Side-chain changes in a minibinder against an S4 domain protein

The target was an RNA-binding S4 domain-containing protein from the Telluria group, or possibly one domain of it: MSDVRIDKWLWAARFFKTRQLAIDAIDKGKVKLSSGERIKPSRNAKLGERLHIDNGADEWDVLVVGISGKREGAPIARLLYEESEESLARRAALIERKKLFPEPFADNKGRPTKRDRRAWERATTK

The starting design was a 66-residue minibinder: PSPYRIMTREILDELERRVTHPFFKAAVELKKRELREARSEAALERLYRQAVNLFDIFLEYLRENQ

Modelled complex:
């Protein structure tokens, strides 16, 4: 059930557009354990491992928190990993400015965080 | 209790009521467990940010699956 090769996991998590691109990146050392240890494409993805991923466009430091070999939409793919605290800290700064509002998350009040407000406003301005 | 604990719990409870996809359910349950175990303000603030991020991902999911 949880035996998914790391190359397939990377494709399913949408770090690479094709599985072959994921394989190539692993072989070039662009994907490795956060310790710096290189891996083989056939290594199974394992919950709790930290990976450094260079996908050409960006560099990622992620914790594997879900195992799937199925490439679903981007929101589901993002559930397979957790990004570094730096990315989360950026989001928290935006949300802290919302402390002055009741918890207006999109489905309750229609006035959520700044990002949720943008989505909500697009839906309501049509 | 810490404002971060209260706010995080409210976000996770709202998500729990709305999510149906198994991966969302698993993510919510993990964060609820971590919230129960958190003992420092730094850990609570981190969990709050993670809960907000999870909520943002859920909203994007809803937009893609209209």
């Amino acid at each position: 059930m949880s035996d998914v090769r790391i190359d397939k996991w990377l494709w399913a998590a949408r770090f690479f557009k094709t599985r072959q691109l994921a394989i190539d990146a692993i072989d070039k050392g662009k994907v490795k354990l956060s310790s710096g240890e290189r891996i083989k494409p056939s290594r199974n993805a394992k919950l709790g491992e930290r990976l450094h991923i260079d996908n050409g466009a960006d560099e990622w430091d992620v914790l594997v928190v879900g195992i799937s070999g199925k490439r679903e939409g981007a929101p589901i793919a993002r559930l397979l990993y957790e990004e570094s605290e730096e990315s989360l800290a950026r989001r928290a700064a935006l949300i802290e400015r919302k402390k002055l509002f009741p918890e207006p998350f999109a489905d309750n009040k229609g006035r959520p965080t700044k990002r949720d407000r943008r989505a909500w406003e697009r839906a309501t301005t049509k | 209790p810490s404002p971060y604990r209260i706010m995080t719990r409210e976000i996770l409870d709202e998500l729990e009521r709305r999510v149906t996809h198994p991966f969302f359910k698993a993510a919510v349950e993990l964060k609820k467990r971590e919230l129960r175990e958190a003992r420092s303000e730094a850990a609570l603030e981190r969990l709050y940010r993670q809960a907000v991020n999870l909520f943002d991902i859920f909203l994007e999911y809803l937009r893609e699956n209209q």

The site centred on a helical stretch of the target that presented the nonpolar P75, I76, L79 and L80, bordered by the charged E72, R78, E82 and E85. The binder covered it with H21 from a loop, F23 and F24 from helix 2, and I57, E60, Y61 and E64 from helix 3. Binder K31 and R46 formed salt bridges with target E82 and E85, respectively. All structures and binding outcomes here were computed, with no affinity measurements behind them.

Each trial was made on the current lead, initially the starting design. In the first, modeling suggested that with F55M the binder retained about the same affinity. The phenylalanine on helix 3 had no steady partner, whereas the methionine reached target W120 in a shifted pose. The added contact brought no evident benefit, and the change was not kept.

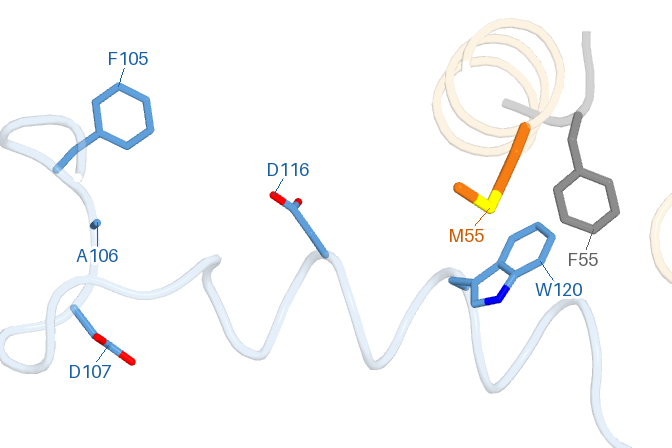
F55M, with the old side chain in gray, the new one in orange, and target F105, A106, D107, D116 and W120 in blue. Dashes in these pictures mark polar contacts in a single prediction; the discussion ignores those that don't recur across predictions.

The binder was next altered by I57R, and its predicted grip loosened greatly. The isoleucine on helix 3 had rested against target P75 and R78, but the arginine variant could not be placed reliably. A long, positive side chain probably fitted poorly in a nonpolar contact beside another arginine. I57 stayed.

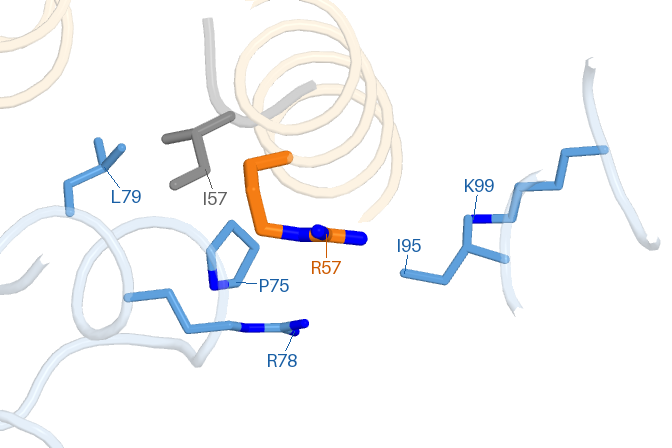
I57R, shown with target P75, R78, L79, I95 and K99.

H21Q, in the binder's loop, likely made a far poorer binder than the current lead. The histidine had hydrogen-bonded to target E72 while lying against I76, and without it no convincing binding mode emerged. Glutamine can also donate a hydrogen bond, so the shape and rigidity of the ring may have mattered too. The change was dropped.

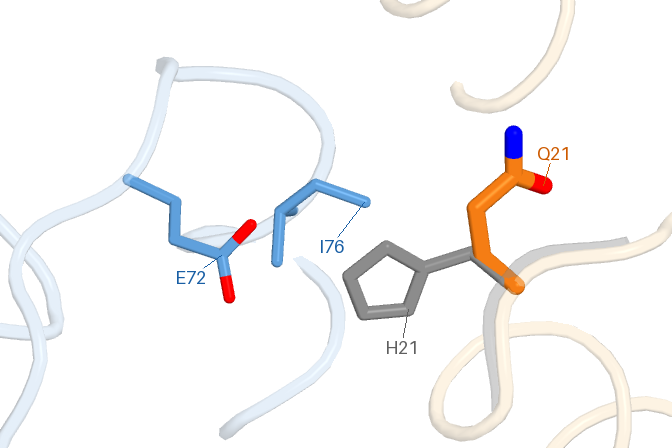
H21Q laid onto the earlier design's pose, beside target E72 and I76.

For Y61I, on helix 3, the predicted outcome was a loss of affinity. The tyrosine had covered target P75 and I76, while the variant's placement was uncertain. Aromatic rings often stack well on proline, and a shorter, branched side chain presumably could not supply that flat face. Y61 remained.

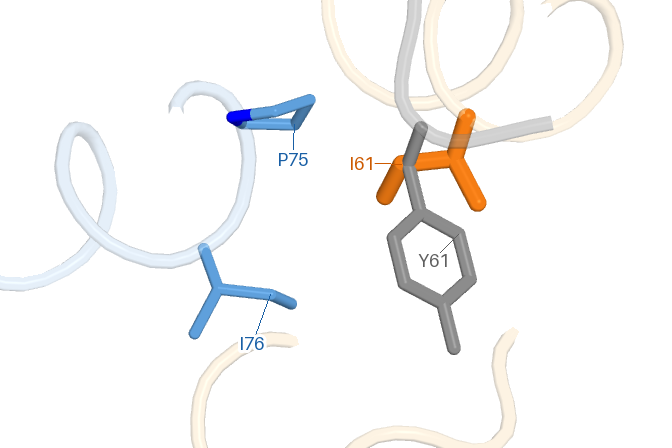
Y61I laid onto the earlier design's pose, beside target P75 and I76.

With I57V, the complex was expected to form less readily. Valine kept the branching and nonpolar character of isoleucine, yet the binder no longer docked with confidence. Losing a single carbon may have left the contact with target P75 and R78 underfilled, and the lead stood.

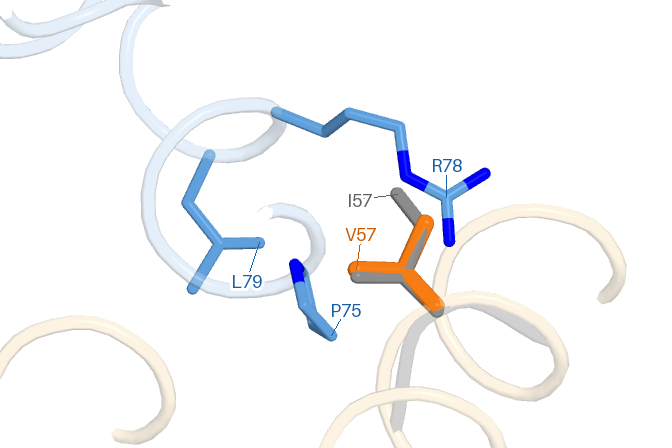
I57V on the earlier design's pose, with target P75, R78 and L79.

Modeling suggested that Y48W left the binder's affinity about where it was. The pose moved, but neither aromatic residue made a lasting target contact from this part of helix 3, so the larger ring apparently had little to offer. It was not carried forward.

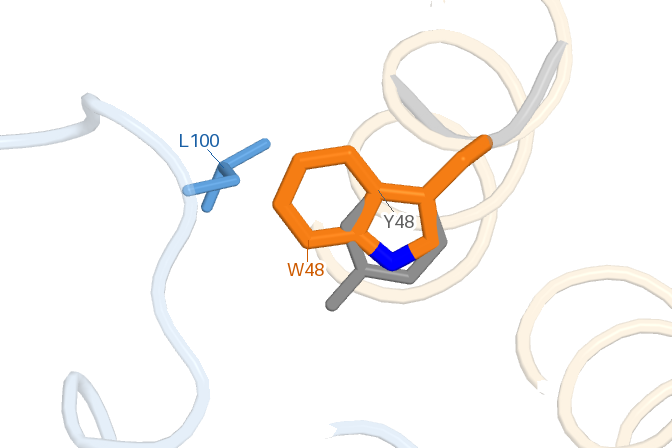
Y48W near target L100, with the old binder laid onto the new pose.

The next trial introduced D56E, also on helix 3, and the modelled grip stayed much as it was. The longer side chain kept the negative charge and, despite a shift in pose, still found no steady partner on the target. The lead kept D56.

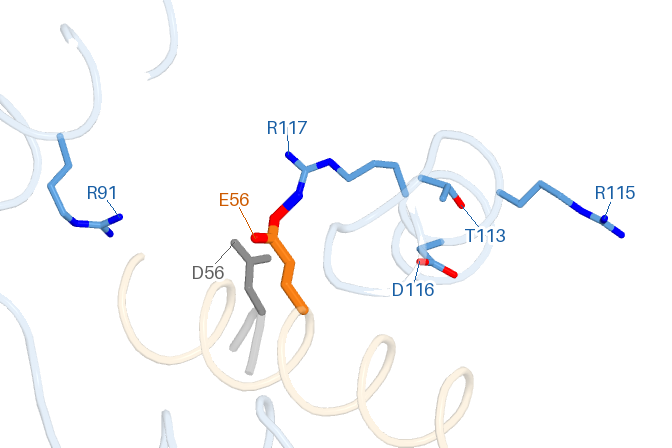
D56E, shown with target R91, T113, R115, D116 and R117.

I57Q was predicted to give a poorer binder than the current lead and was set aside. The original contacts with target P75 and R78 gave way to an unreliable placement. Together with the arginine and valine results, this suggested that the position needed both nonpolar character and sufficient bulk.

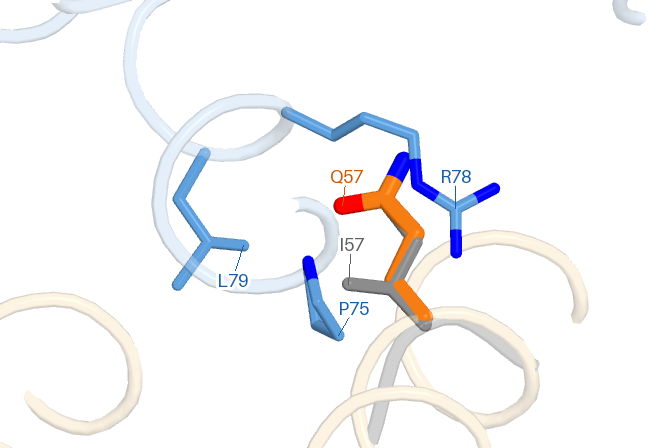
I57Q on the earlier design's pose, with target P75, R78 and L79.

For F23L, on helix 2, the computed outcome was a gain of affinity. Phenylalanine had touched target S68, I76, L79 and L80, whereas leucine, in an adjusted pose, touched only L79 and L80. The contacts alone did not explain the gain, though the smaller side chain may have nested more comfortably against the target's leucines. This variant became the current lead.

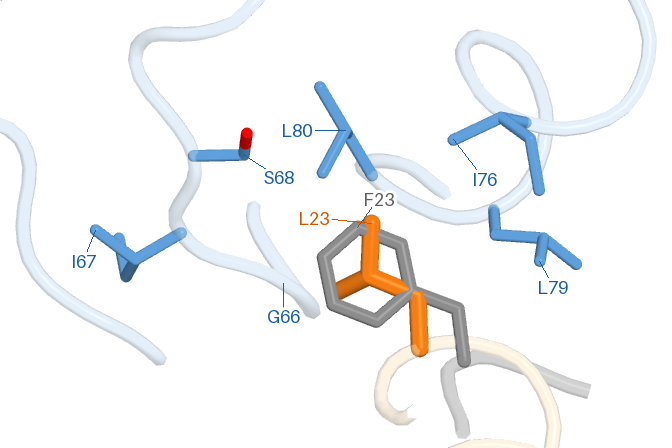
F23L, shown with target G66, I67, S68, I76, L79 and L80.

When that lead underwent Y61Q, its complex was expected to form less readily. Glutamine still met target P75 and I76, and the shifted pose even brought binder I57 against target L79. As with isoleucine at position 61, the missing aromatic face was a plausible cause. The tyrosine was retained.

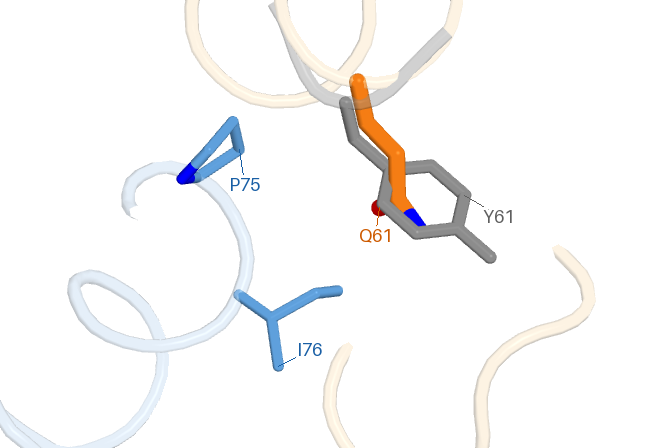
Y61Q beside target P75 and I76, with the old binder laid onto the new pose.

Modeling suggested that F24Y, on helix 2, cost the binder a great deal of affinity. The pose shifted, although both rings lay against target I76 and L79. The added hydroxyl may have crowded this nonpolar patch or been stripped of water without gaining a hydrogen bond. The change was rejected.

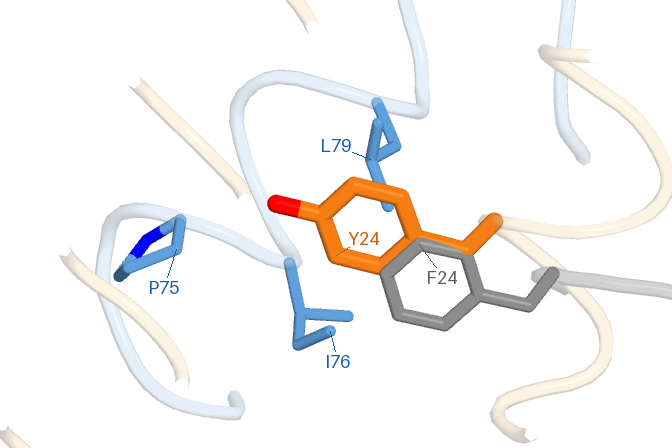
F24Y, shown with target P75, I76 and L79.

The binder was then altered by F24L, which loosened its predicted grip. Leucine held on to target L79 but no longer reached I76. As the pose moved, binder I57 picked up target L79, binder L30 lost its contact with target V65, and binder E34 drew away from the like charge of target E82. The shorter reach probably outweighed any compensation, and F24 stayed.

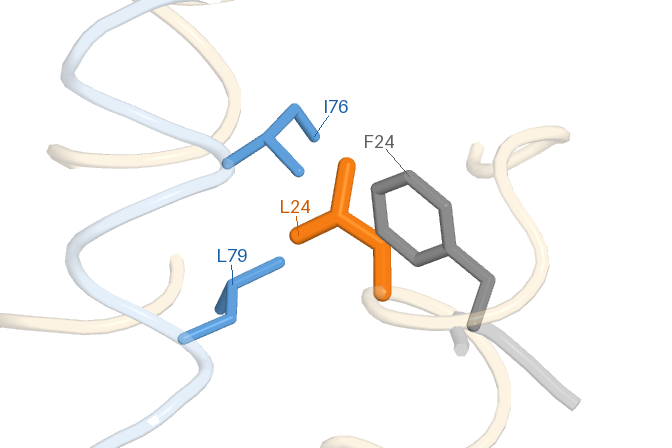
F24L, shown with target I76 and L79.

H21V likely made a poorer binder than the current lead and was not kept. In a shifted pose, valine preserved the contact with target I76 but could not hydrogen-bond to E72. Since glutamine had also fared badly, histidine seemed to suit this spot by combining a polar group with a compact ring.

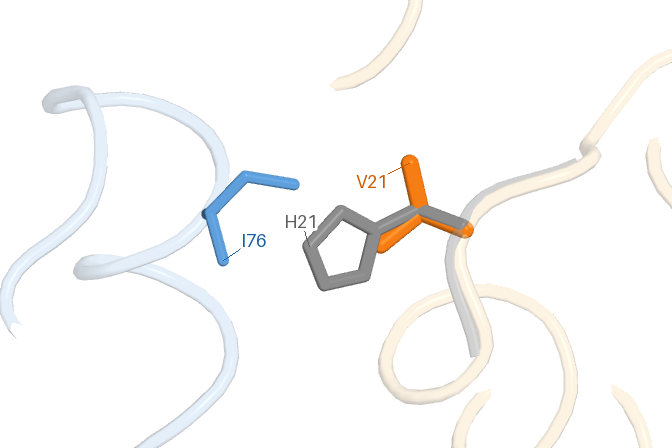
H21V beside target I76, with the old binder laid onto the new pose.

For N53R, on helix 3, the predicted outcome was a gain of affinity. The local contacts did not account for it, since asparagine had hydrogen-bonded to target R78 and arginine had no steady partner. The new pose separated binder E34 from target E82, which may have eased repulsion, although the same separation had not rescued F24L. N53R joined F23L in the current lead.

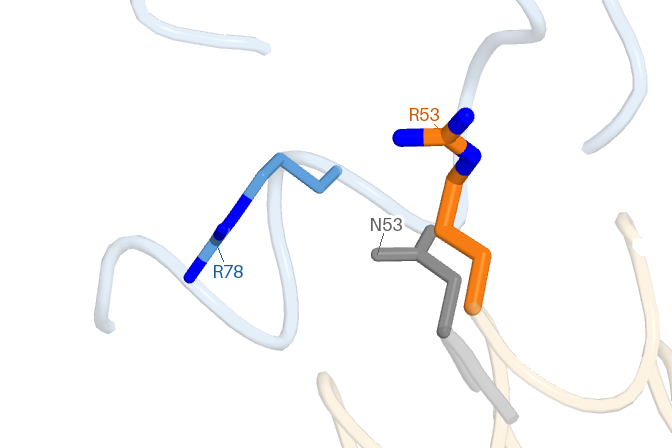
N53R, shown with target R78.

With F24L made on this new background, the complex was expected to form far less readily. Again the pose moved, and leucine touched target L79 while losing I76. The repeat supported the idea that the phenyl ring was needed to span both, and the lead was unchanged.

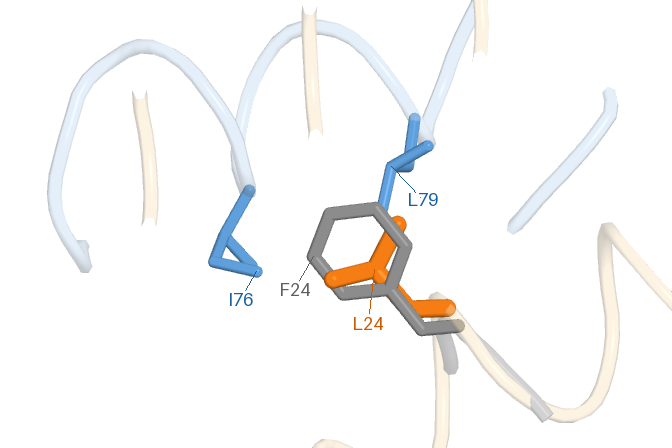
F24L beside target I76 and L79, with the old binder laid onto the new pose.

Modeling suggested that with A27R, on helix 2, the binder gained greatly in affinity. Alanine had only grazed target L79. Arginine lay along target V65, hydrogen-bonded to the backbone of L79 and Y81, and formed a salt bridge with E82, so both its aliphatic stem and its charged tip probably contributed. The shifted pose also brought binder Q50 against target E82 and binder R53 against target L88, though binder E34 returned to the vicinity of target E82. This became the current lead.

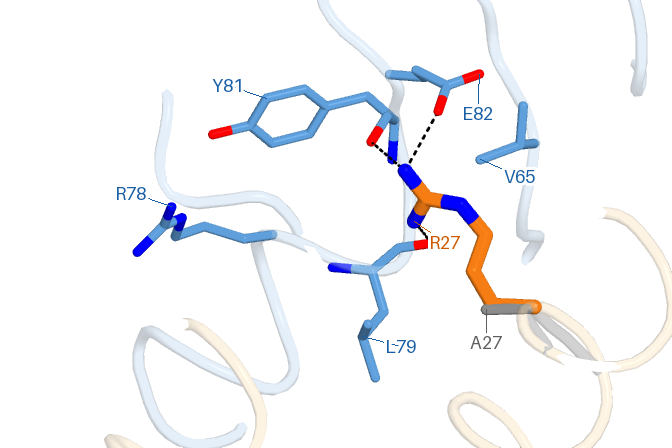
A27R with target V65, R78, L79, Y81 and E82, the old binder laid onto the new pose.

The binder was altered by E29R, also on helix 2, and its computed grip was about the same. The pose shifted, but neither residue engaged the target steadily, which was presumably why reversing the charge mattered so little. The change was not adopted.

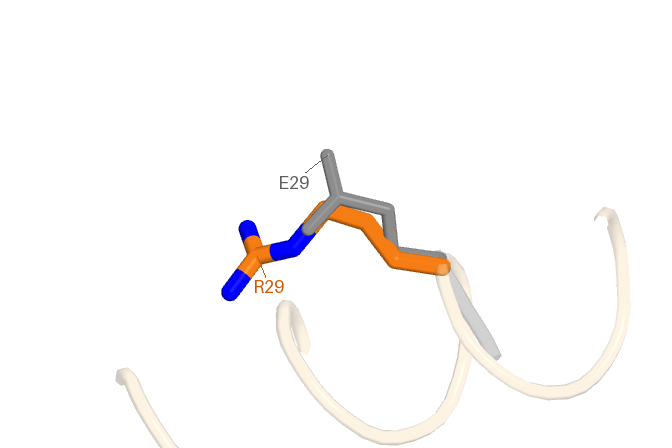
E29R, with no target residue close enough to be drawn.

The best design overall carried F23L, A27R and N53R. It had a confidently modelled interface and was predicted to bind far better than the start: PSPYRIMTREILDELERRVTHPLFKARVELKKRELREARSEAALERLYRQAVRLFDIFLEYLRENQ

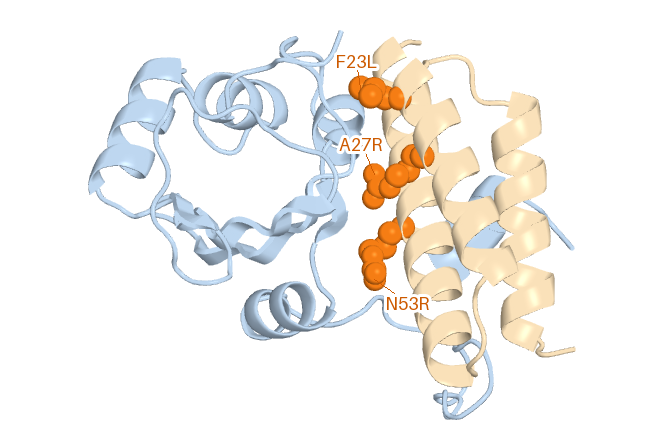
The final complex, with the target in pale blue, the binder in pale orange, and the side chains changed by F23L, A27R and N53R as orange spheres.

The predictions favored a closely fitted cover for target P75, I76, L79 and L80. On the binder, that meant leucine over phenylalanine at 23, phenylalanine at 24, isoleucine at 57 and an aromatic tyrosine at 61. At the rim, they favored histidine at 21 for target E72, and arginine at 27 to reach target E82 and the nearby backbone. Positive side chains suited this acidic edge: in the final model, binder K31 also paired with target E82, and binder R49 and R53 with target E85.

The predictions argued against shrinking binder positions 24, 57 or 61, adding a hydroxyl at 24, putting a polar or positive side chain at 57, or replacing H21. The changes tried at binder positions 29, 48, 55 and 56, where the original side chains had no steady partner at the time, made little predicted difference.